Mutations in a nanobody directed at a LysR family transcriptional regulator

A phenylalanine set in a helix is the most distinctive residue of the site examined here, on a LysR family transcriptional regulator. Nearby lie further helical residues and a stretch of strand and loop bearing lysine and arginine. All structures were modeled, so every effect on binding should be read as a prediction, not a measurement.

Target sequence: MDIDALRSFLAFVETGSFTRAAKQINRTQSAFSAQMLKLEDELHVSLFEKEGRNLVLSEAGMSLRAHEEQLVSLHNQAVKQVKLYENKRHLRLGSPEDYND

Starting nanobody: QVQLVESGGGSVQAGGSLRLSCAASGRGFSLYAMAWFRQAPGKERENVAVIFRDGRDTYYAESVKGRFTISRDNAKNTVYLQMNSLKPEDTAVYYCAATRDFTDDYVSEGTYDYWGQGTQVTVSS

Predicted complex (target, then binder):
Amino acid sequence: MDIDALRSFLAFVETGSFTRAAKQINRTQSAFSAQMLKLEDELHVSLFEKEGRNLVLSEAGMSLRAHEEQLVSLHNQAVKQVKLYENKRHLRLGSPEDYND
Amino acid sequence: QVQLVESGGGSVQAGGSLRLSCAASGRGFSLYAMAWFRQAPGKERENVAVIFRDGRDTYYAESVKGRFTISRDNAKNTVYLQMNSLKPEDTAVYYCAATRDFTDDYVSEGTYDYWGQGTQVTVSS
């Protein structure tokens, strides 16, 4: 299960809009939709259902929301902790601290 | 890629019924949301009905609600529009449309990527 697909799903949860979610993650609506279709295929569930003219989360989508928020948070923490060693690598390599980029 | 072909159009007197069919070719029909649109002479193309990929979630334009029923048969790659209690103002070319995109609005024609060529429905008084 691709963490980028989970982040894209969470973007819809946060915005309530497929258009705004796609824009928030810098993807076309078609690319966003392809990510969501792949995620549904991998999980063997529908994550969205119609309510009137629009889509909302299904029961499975609401369940995924709760678990995905924890997964994305943990992934971000892991990356952040590993990147502390990049700072120590810069110091260990003797690089000047003026690495500002 | 999907190709769409409508059929079942024709002429009918007011109060009559017609059933339109839209045959889809290509793979992945069950992933598509399907819609019927219509265009009367001199008017903009407008949404008539939408059916989501599961076949249970539907939407109807207010002008046809209670008279028209959209349905789909994913095993036959076909979408239907049952039109009852037809009125002269239902006279139009009817188009089948499809998209796999998730979107905020399924009634906008810009949402749909694939279109049929249309079938004429004429309702005389």

Residues were numbered sequentially along each chain, not by an antibody scheme. Mutations always refer to the nanobody, and each variant was compared with the baseline, the best design up to that point. The starting design had no reliable pose, so its contacts could not be assigned.

Variant 1 combined Tyr59→Phe in CDR2 with Phe102→Val and Tyr106→His in CDR3. It was inferior by the score. No dependable pose emerged, so the loss of a hydroxyl and the shrinking of two aromatic side chains could not be tied to contacts.

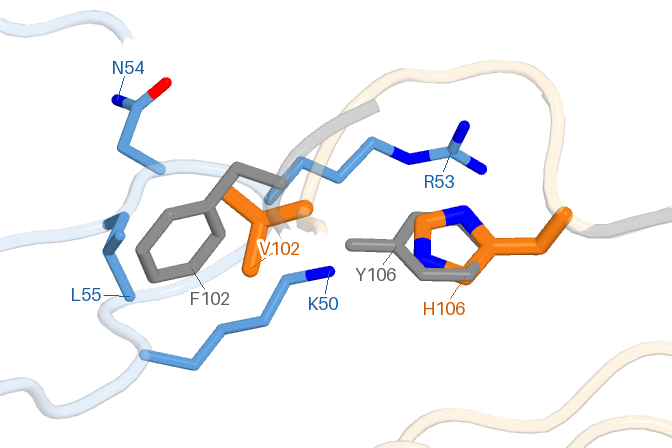
Phe102→Val and Tyr106→His near target Lys50, Arg53, Asn54 and Leu55, with the old binder laid onto the new pose, old side chains gray, new ones orange and target residues blue. Only one of the repeated predictions is pictured each time, with dashes for its possible hydrogen bonds; the discussion ignores those that don't recur across predictions.

Variant 2 carried Arg100→Val and Val107→Tyr, removing a charge from CDR3 and adding a ring. The pair scored as inferior, and the placement of the nanobody remained uncertain.

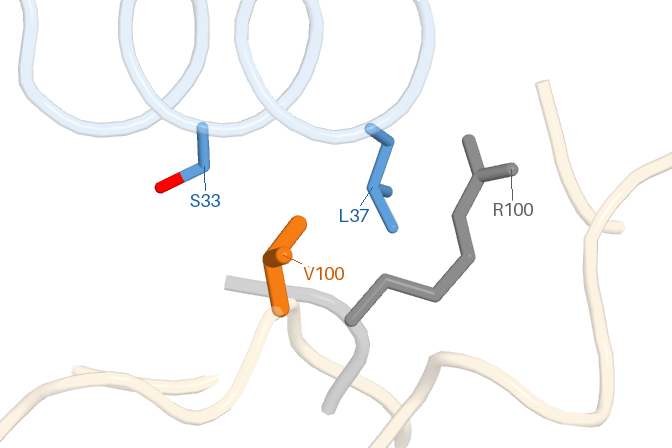
Arg100→Val with target Ser33 and Leu37.

Asp101→Lys reversed a CDR3 charge in variant 3. The result was inferior, and the reversal alone did not settle the pose.

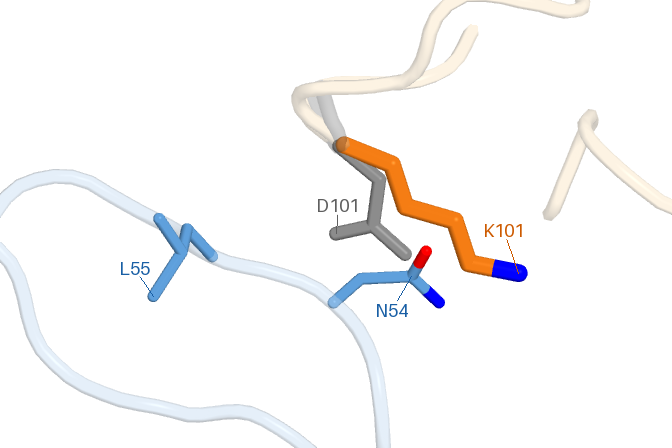
Asp101→Lys near target Asn54 and Leu55, with the old binder laid onto the new pose.

Variant 4 joined Phe52→His and Tyr59→Lys in CDR2 to Phe102→Tyr in CDR3, making three aromatic positions more polar. It too was inferior by the score, with no trustworthy contacts to explain why.

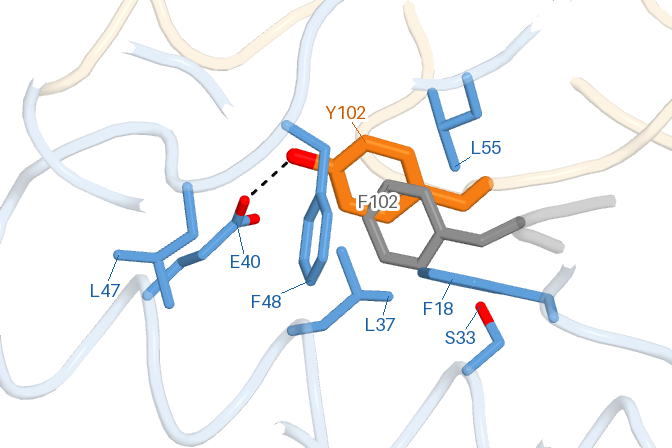
Phe102→Tyr with target Phe18, Leu37, Phe48 and Leu55.

In variant 5, Asp105→Ser removed a carboxylate from CDR3. The score placed it as inferior, and the binding mode was still unresolved.

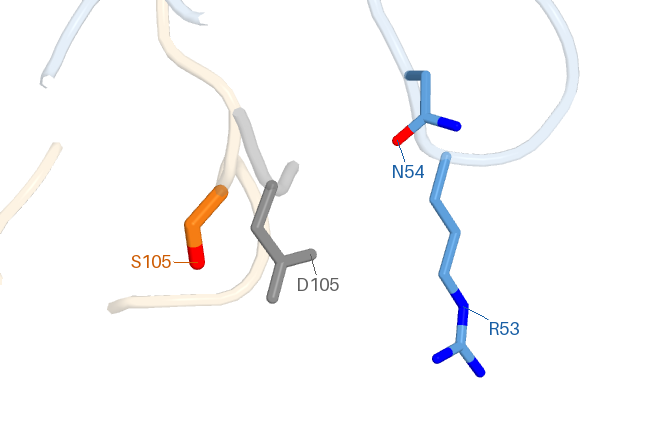
Asp105→Ser with target Arg53 and Asn54.

Variant 6 exchanged a CDR3 charge for a ring through Arg100→Phe. It proved inferior and lacked a reliable pose, leaving the starting design as the baseline.

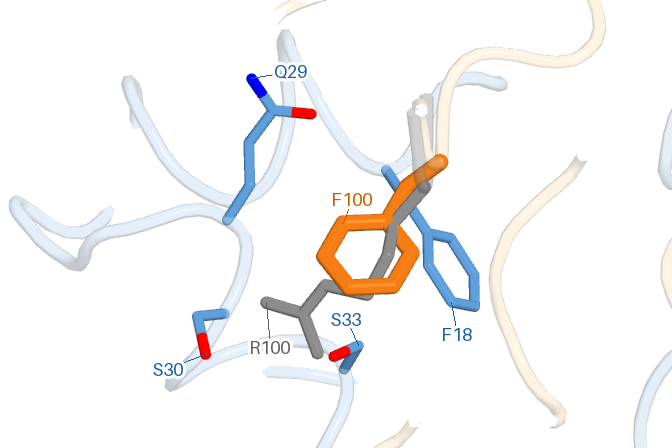
Arg100→Phe near target Phe18, Gln29, Ser30 and Ser33, with the old binder laid onto the new pose.

Variant 7 combined Thr58→Tyr in CDR2 with Asp101→Lys and Val107→Thr in CDR3. It was superior by the score and became the baseline. A credible pose appeared, in which the backbone of Tyr58 hydrogen-bonded to target Lys50, Lys101 grazed target Ser30 and Ser33, and Thr107 made no persistent contact. Since Asp101→Lys alone had been inferior, one or both of its companions probably contributed.

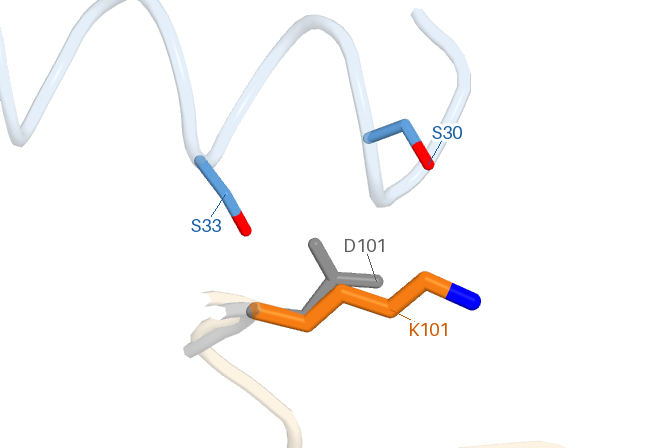
Asp101→Lys with target Ser30 and Ser33.

Variant 8 introduced Gly28→Asp in CDR1, where the glycine had no lasting contact with the target. The score rated it superior, and it was carried forward. The aspartate also stayed clear of the target, so contacts did not explain the gain.

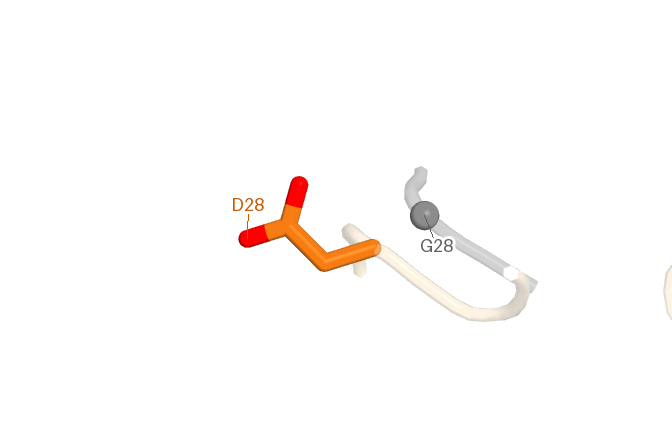
Gly28→Asp, with no target residue close enough to be drawn.

Variant 9 paired Asp57→Ser in CDR2 with Thr111→Ser in CDR3. Asp57 had rested against target Lys50, whereas Thr111 had no regular partner. The variant was far superior by the score and became the baseline. Ser57 still lay against Lys50, Ser111 remained off the interface, and Lys101 now packed against target Ser30. A small neutral residue may have let CDR2 sit better beside the target strand, although neither mutation was tested alone.

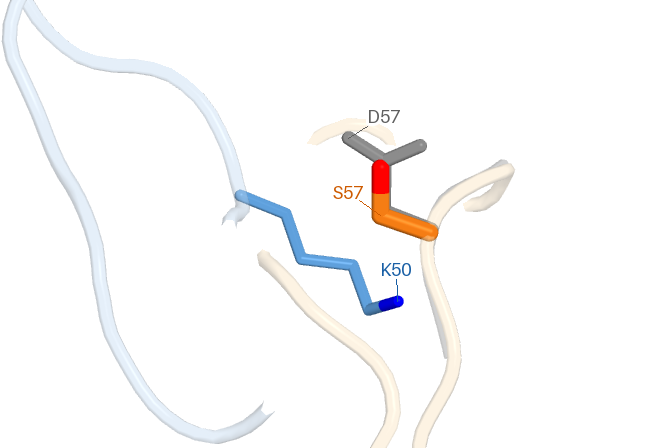
Asp57→Ser with target Lys50.

Variant 10 comprised Tyr58→Thr, Phe102→Leu and Thr103→Ser. Phe102 had nestled among target Phe18, Ser33, Met36, Leu37, Phe48 and Leu55, with backbone hydrogen bonds to Gln29 and Ser33. The backbones of Tyr58 and Thr103 had bonded to target Lys50 and Asn54, respectively. The combination was far inferior. Thr58 kept its bond, but Leu102 no longer packed against target Leu37 or Leu55, and positions 103 and 104 both lost their bonds to Asn54. Incomplete filling of the hydrophobic pocket and a shifted loop probably outweighed a new hydrogen bond from Thr107 to target Arg53.

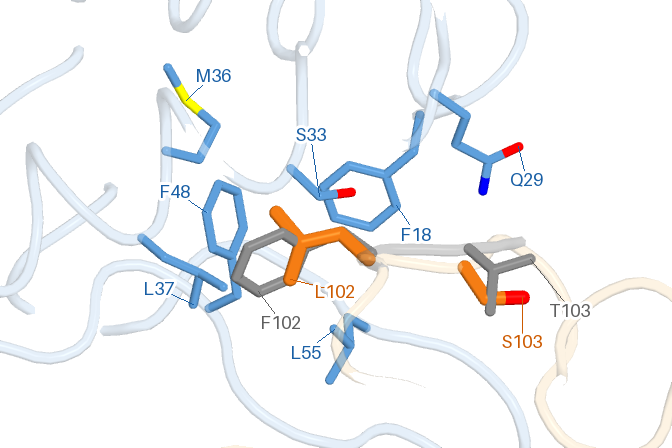
Phe102→Leu and Thr103→Ser with target Phe18, Met36, Leu37, Phe48 and Leu55.

Variant 11 made the single mutation Asp104→Tyr. This CDR3 aspartate had hydrogen-bonded to target Ser17 and Thr19 and to the backbone of Phe18 and Thr19, while its own backbone bonded to Asn54. By the score, the variant was far inferior. It had no reliable pose, probably because a bulky ring could not replace a compact carboxylate accepting several hydrogen bonds at the start of a helix.

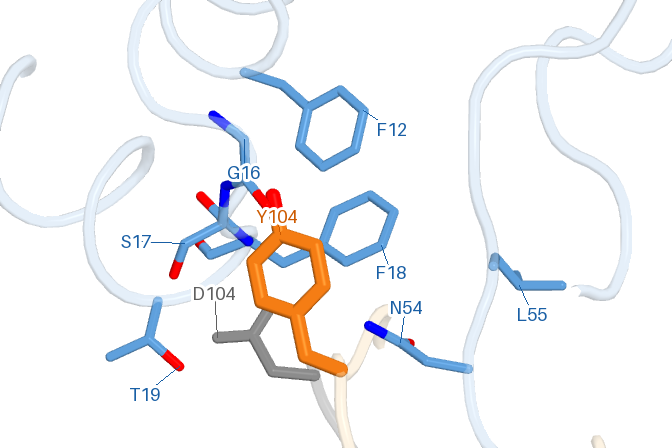
Asp104→Tyr, laid onto the baseline pose, with target Ser17, Phe18, Thr19 and Asn54.

Thr103→Asn, in variant 12, altered the residue whose backbone bonded to target Asn54. It was far inferior, and the pose became uncertain. Because that bond did not use the side chain, threonine may have served to shape the loop, a role that asparagine, like serine before it, might fill poorly.

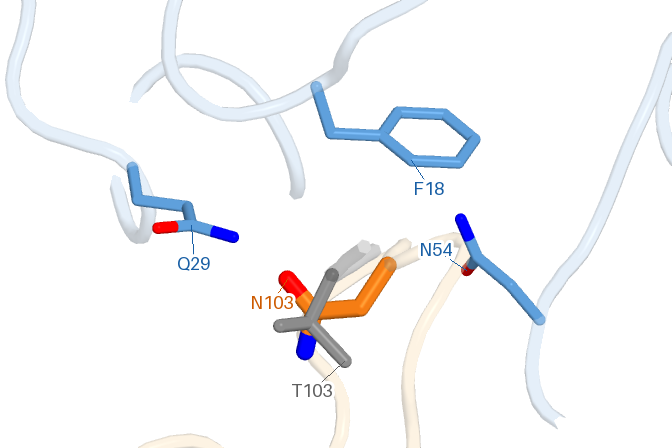
Thr103→Asn, laid onto the baseline pose, with target Phe18, Gln29 and Asn54.

Variant 13 combined Thr103→Val with Tyr106→Leu. Next to the bond from Thr103 to target Asn54, Tyr106 had lain across target Arg53, Asn54 and Leu55 and paired backbone to backbone with that arginine. The score marked the variant far inferior. Leu106 kept the backbone pairing but packed against target Lys50 and Leu55. Val103 and Asp104 made no bond to Asn54, and Asp105 stopped packing against target Arg53. Either the threonine hydroxyl or the broad tyrosine ring may have been needed to align CDR3.

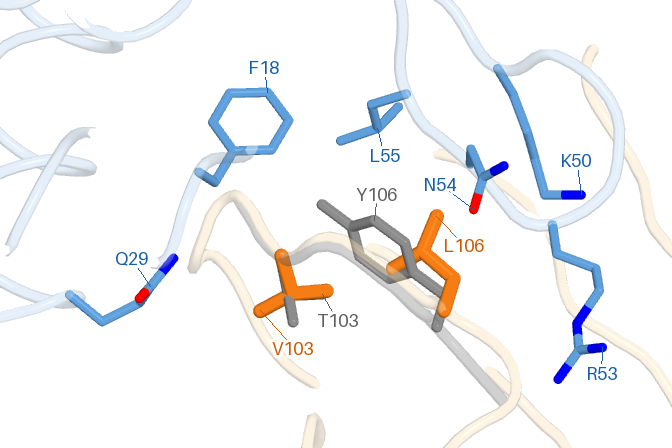
Tyr106→Leu and Thr103→Val with target Lys50, Arg53, Asn54 and Leu55.

Variant 14 carried Phe52→Tyr, Tyr58→Thr and Lys101→Thr. Phe52 had packed against target Lys50 and Leu55, Tyr58 had bonded to Lys50, and Lys101 had rested on target Gln29 and Ser30. This set was inferior. Tyr52 retained both partners, but Thr58 only brushed Lys50 and Thr101 kept just Gln29. The two bonds to Asn54 and the packing of Asp105 against target Arg53 also disappeared, suggesting a displaced CDR3 that could not be traced to one mutation.

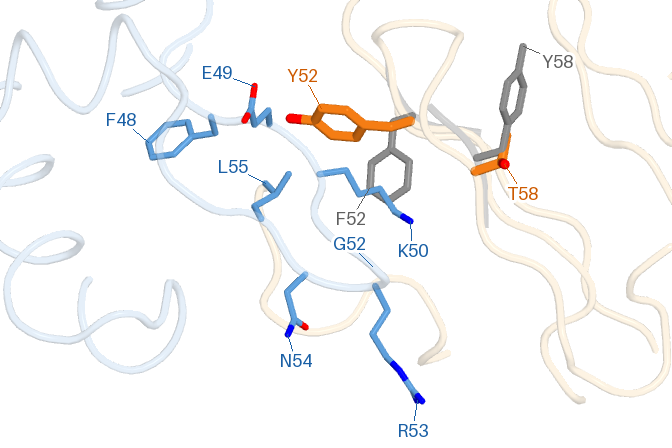
Phe52→Tyr and Tyr58→Thr with target Phe48, Lys50, Arg53 and Leu55.

Variant 15 introduced Phe52→Lys, Asp105→Glu and Tyr106→Ile. The two rings had covered target Lys50, Arg53, Asn54 and Leu55 between them, and Asp105 had formed a salt bridge with that arginine. The outcome was far inferior by the score. No dependable pose remained, plausibly because two packing surfaces were lost and a positive charge was placed near an already basic patch.

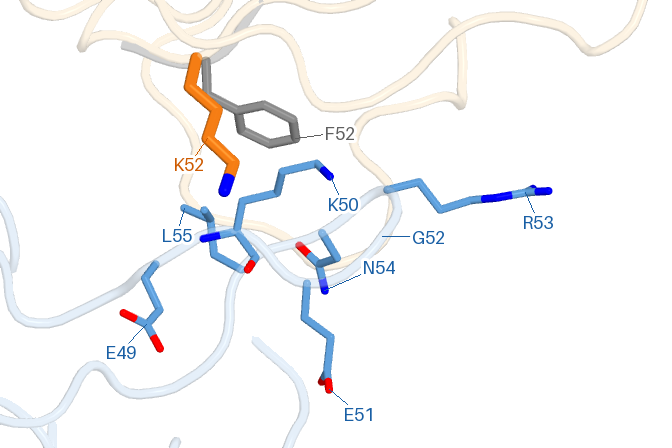
Phe52→Lys, laid onto the baseline pose, with target Lys50, Arg53 and Leu55.

Variant 16 combined Arg53→Tyr in CDR2 with Arg100→Ser and Thr107→Ala. The nanobody's Arg53 had formed a salt bridge with target Glu40, Arg100 had packed against target Leu37, and Thr107 had come to rest on the target's Arg53. The variant scored as far inferior. Ala107 kept its contact, but Tyr53 merely skimmed target Leu55, and Ser100 had only faint contacts with the helix. Both bonds to Asn54 and the packing of Asp104 against target Phe18 were lost. Removing the salt bridge and the long side chain at position 100 probably loosened the interface.

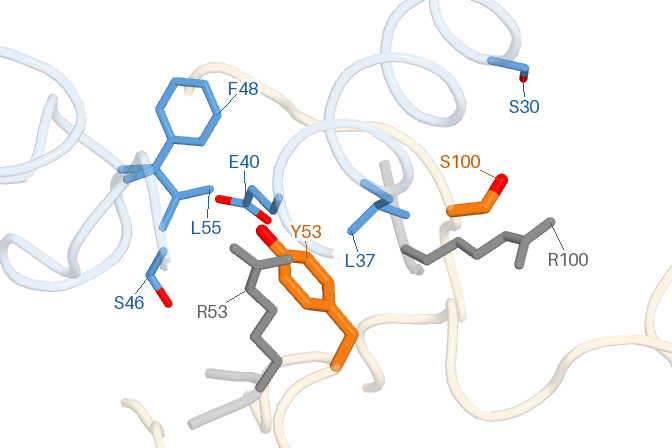
Arg53→Tyr and Arg100→Ser with target Ser30, Leu37, Glu40 and Leu55.

In variant 17, Lys101→Ser shortened the side chain lying against target Gln29 and Ser30. It was about equivalent by the score, and the baseline was retained. Serine touched those residues and Ser33 only lightly, suggesting that the length and charge of lysine added little to predicted binding.

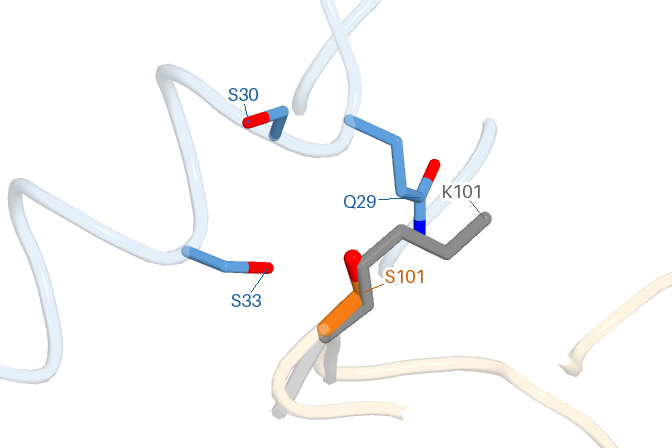
Lys101→Ser with target Gln29, Ser30 and Ser33.

Variant 18 paired Leu31→Gln in CDR1 with Phe102→His. Leu31 had only grazed target Leu37, while Phe102 had filled the hydrophobic pocket. The pair was far inferior, and the pose could no longer be trusted. Burial of a smaller, polar ring among nonpolar side chains was the likelier cause, though it was not isolated.

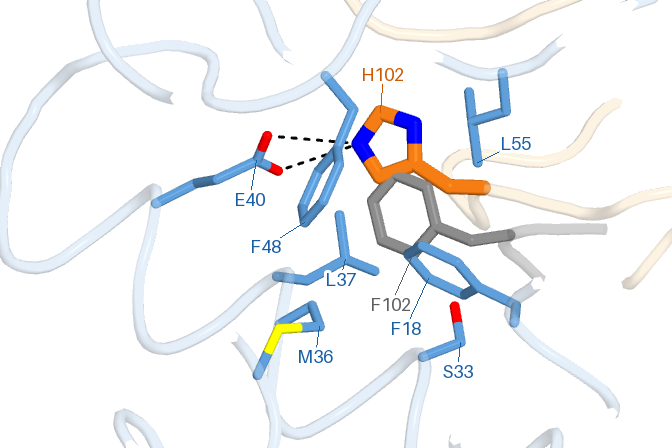
Phe102→His with target Phe18, Met36, Leu37, Phe48 and Leu55.

Variant 19 introduced Ser57→Arg where serine had lain against target Lys50. The score placed it as far inferior. Arg57 kept that contact and hydrogen-bonded to the backbone of target Phe48, and the nanobody's Arg53 gained packing against target Leu37. However, Thr103 lost its bond to target Asn54 and Tyr106 its packing there. A long, charged side chain may have tilted the nanobody, adding CDR2 contacts at the expense of CDR3.

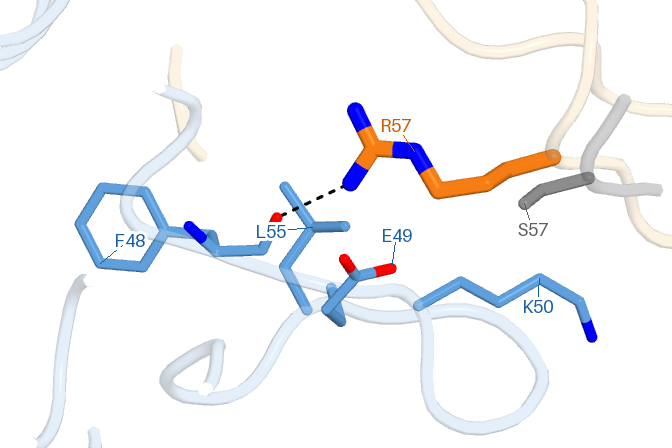
Ser57→Arg with target Phe48, Glu49, Lys50 and Leu55.

The best design overall was variant 9, carrying Gly28→Asp, Asp57→Ser, Thr58→Tyr, Asp101→Lys, Val107→Thr and Thr111→Ser. It was far superior to the start by the score, and its interface was modeled with confidence.

Final nanobody: QVQLVESGGGSVQAGGSLRLSCAASGRDFSLYAMAWFRQAPGKERENVAVIFRDGRSYYYAESVKGRFTISRDNAKNTVYLQMNSLKPEDTAVYYCAATRKFTDDYTSEGSYDYWGQGTQVTVSS

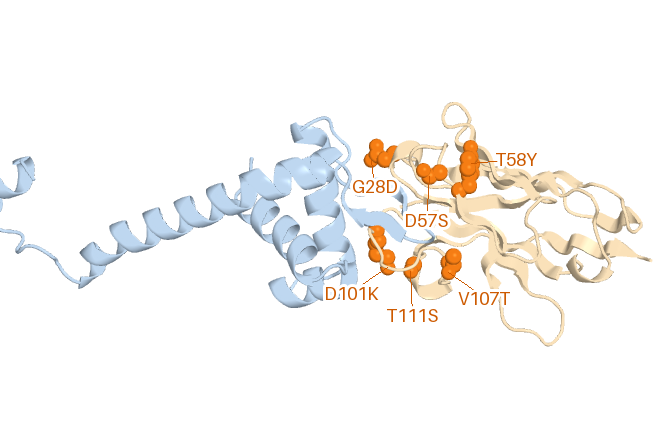
The final complex, with the target pale blue, the nanobody pale orange and side chains that differ from the start as orange spheres.

The predictions favored an interface carried by nanobody positions 102 to 106. Position 102 suited a nonpolar aromatic ring in the pocket of target Phe18, Met36, Leu37, Phe48 and Leu55. The clearest preferences, from single mutations, were for threonine at 103, bonding to target Asn54, aspartate at 104, facing target Ser17 to Thr19, and a small neutral residue at 57, beside target Lys50. Combined mutations and modeled contacts also supported aspartate at 105 and tyrosine at 106 against target Arg53, an aromatic residue at 52, arginine at 53 opposite target Glu40, and a long side chain at 100. Position 101 accepted lysine or serine. The models argued against smaller or polar residues at 102, bulk at 104 or 57, and new contacts gained at the cost of the backbone bonds to target Asn54.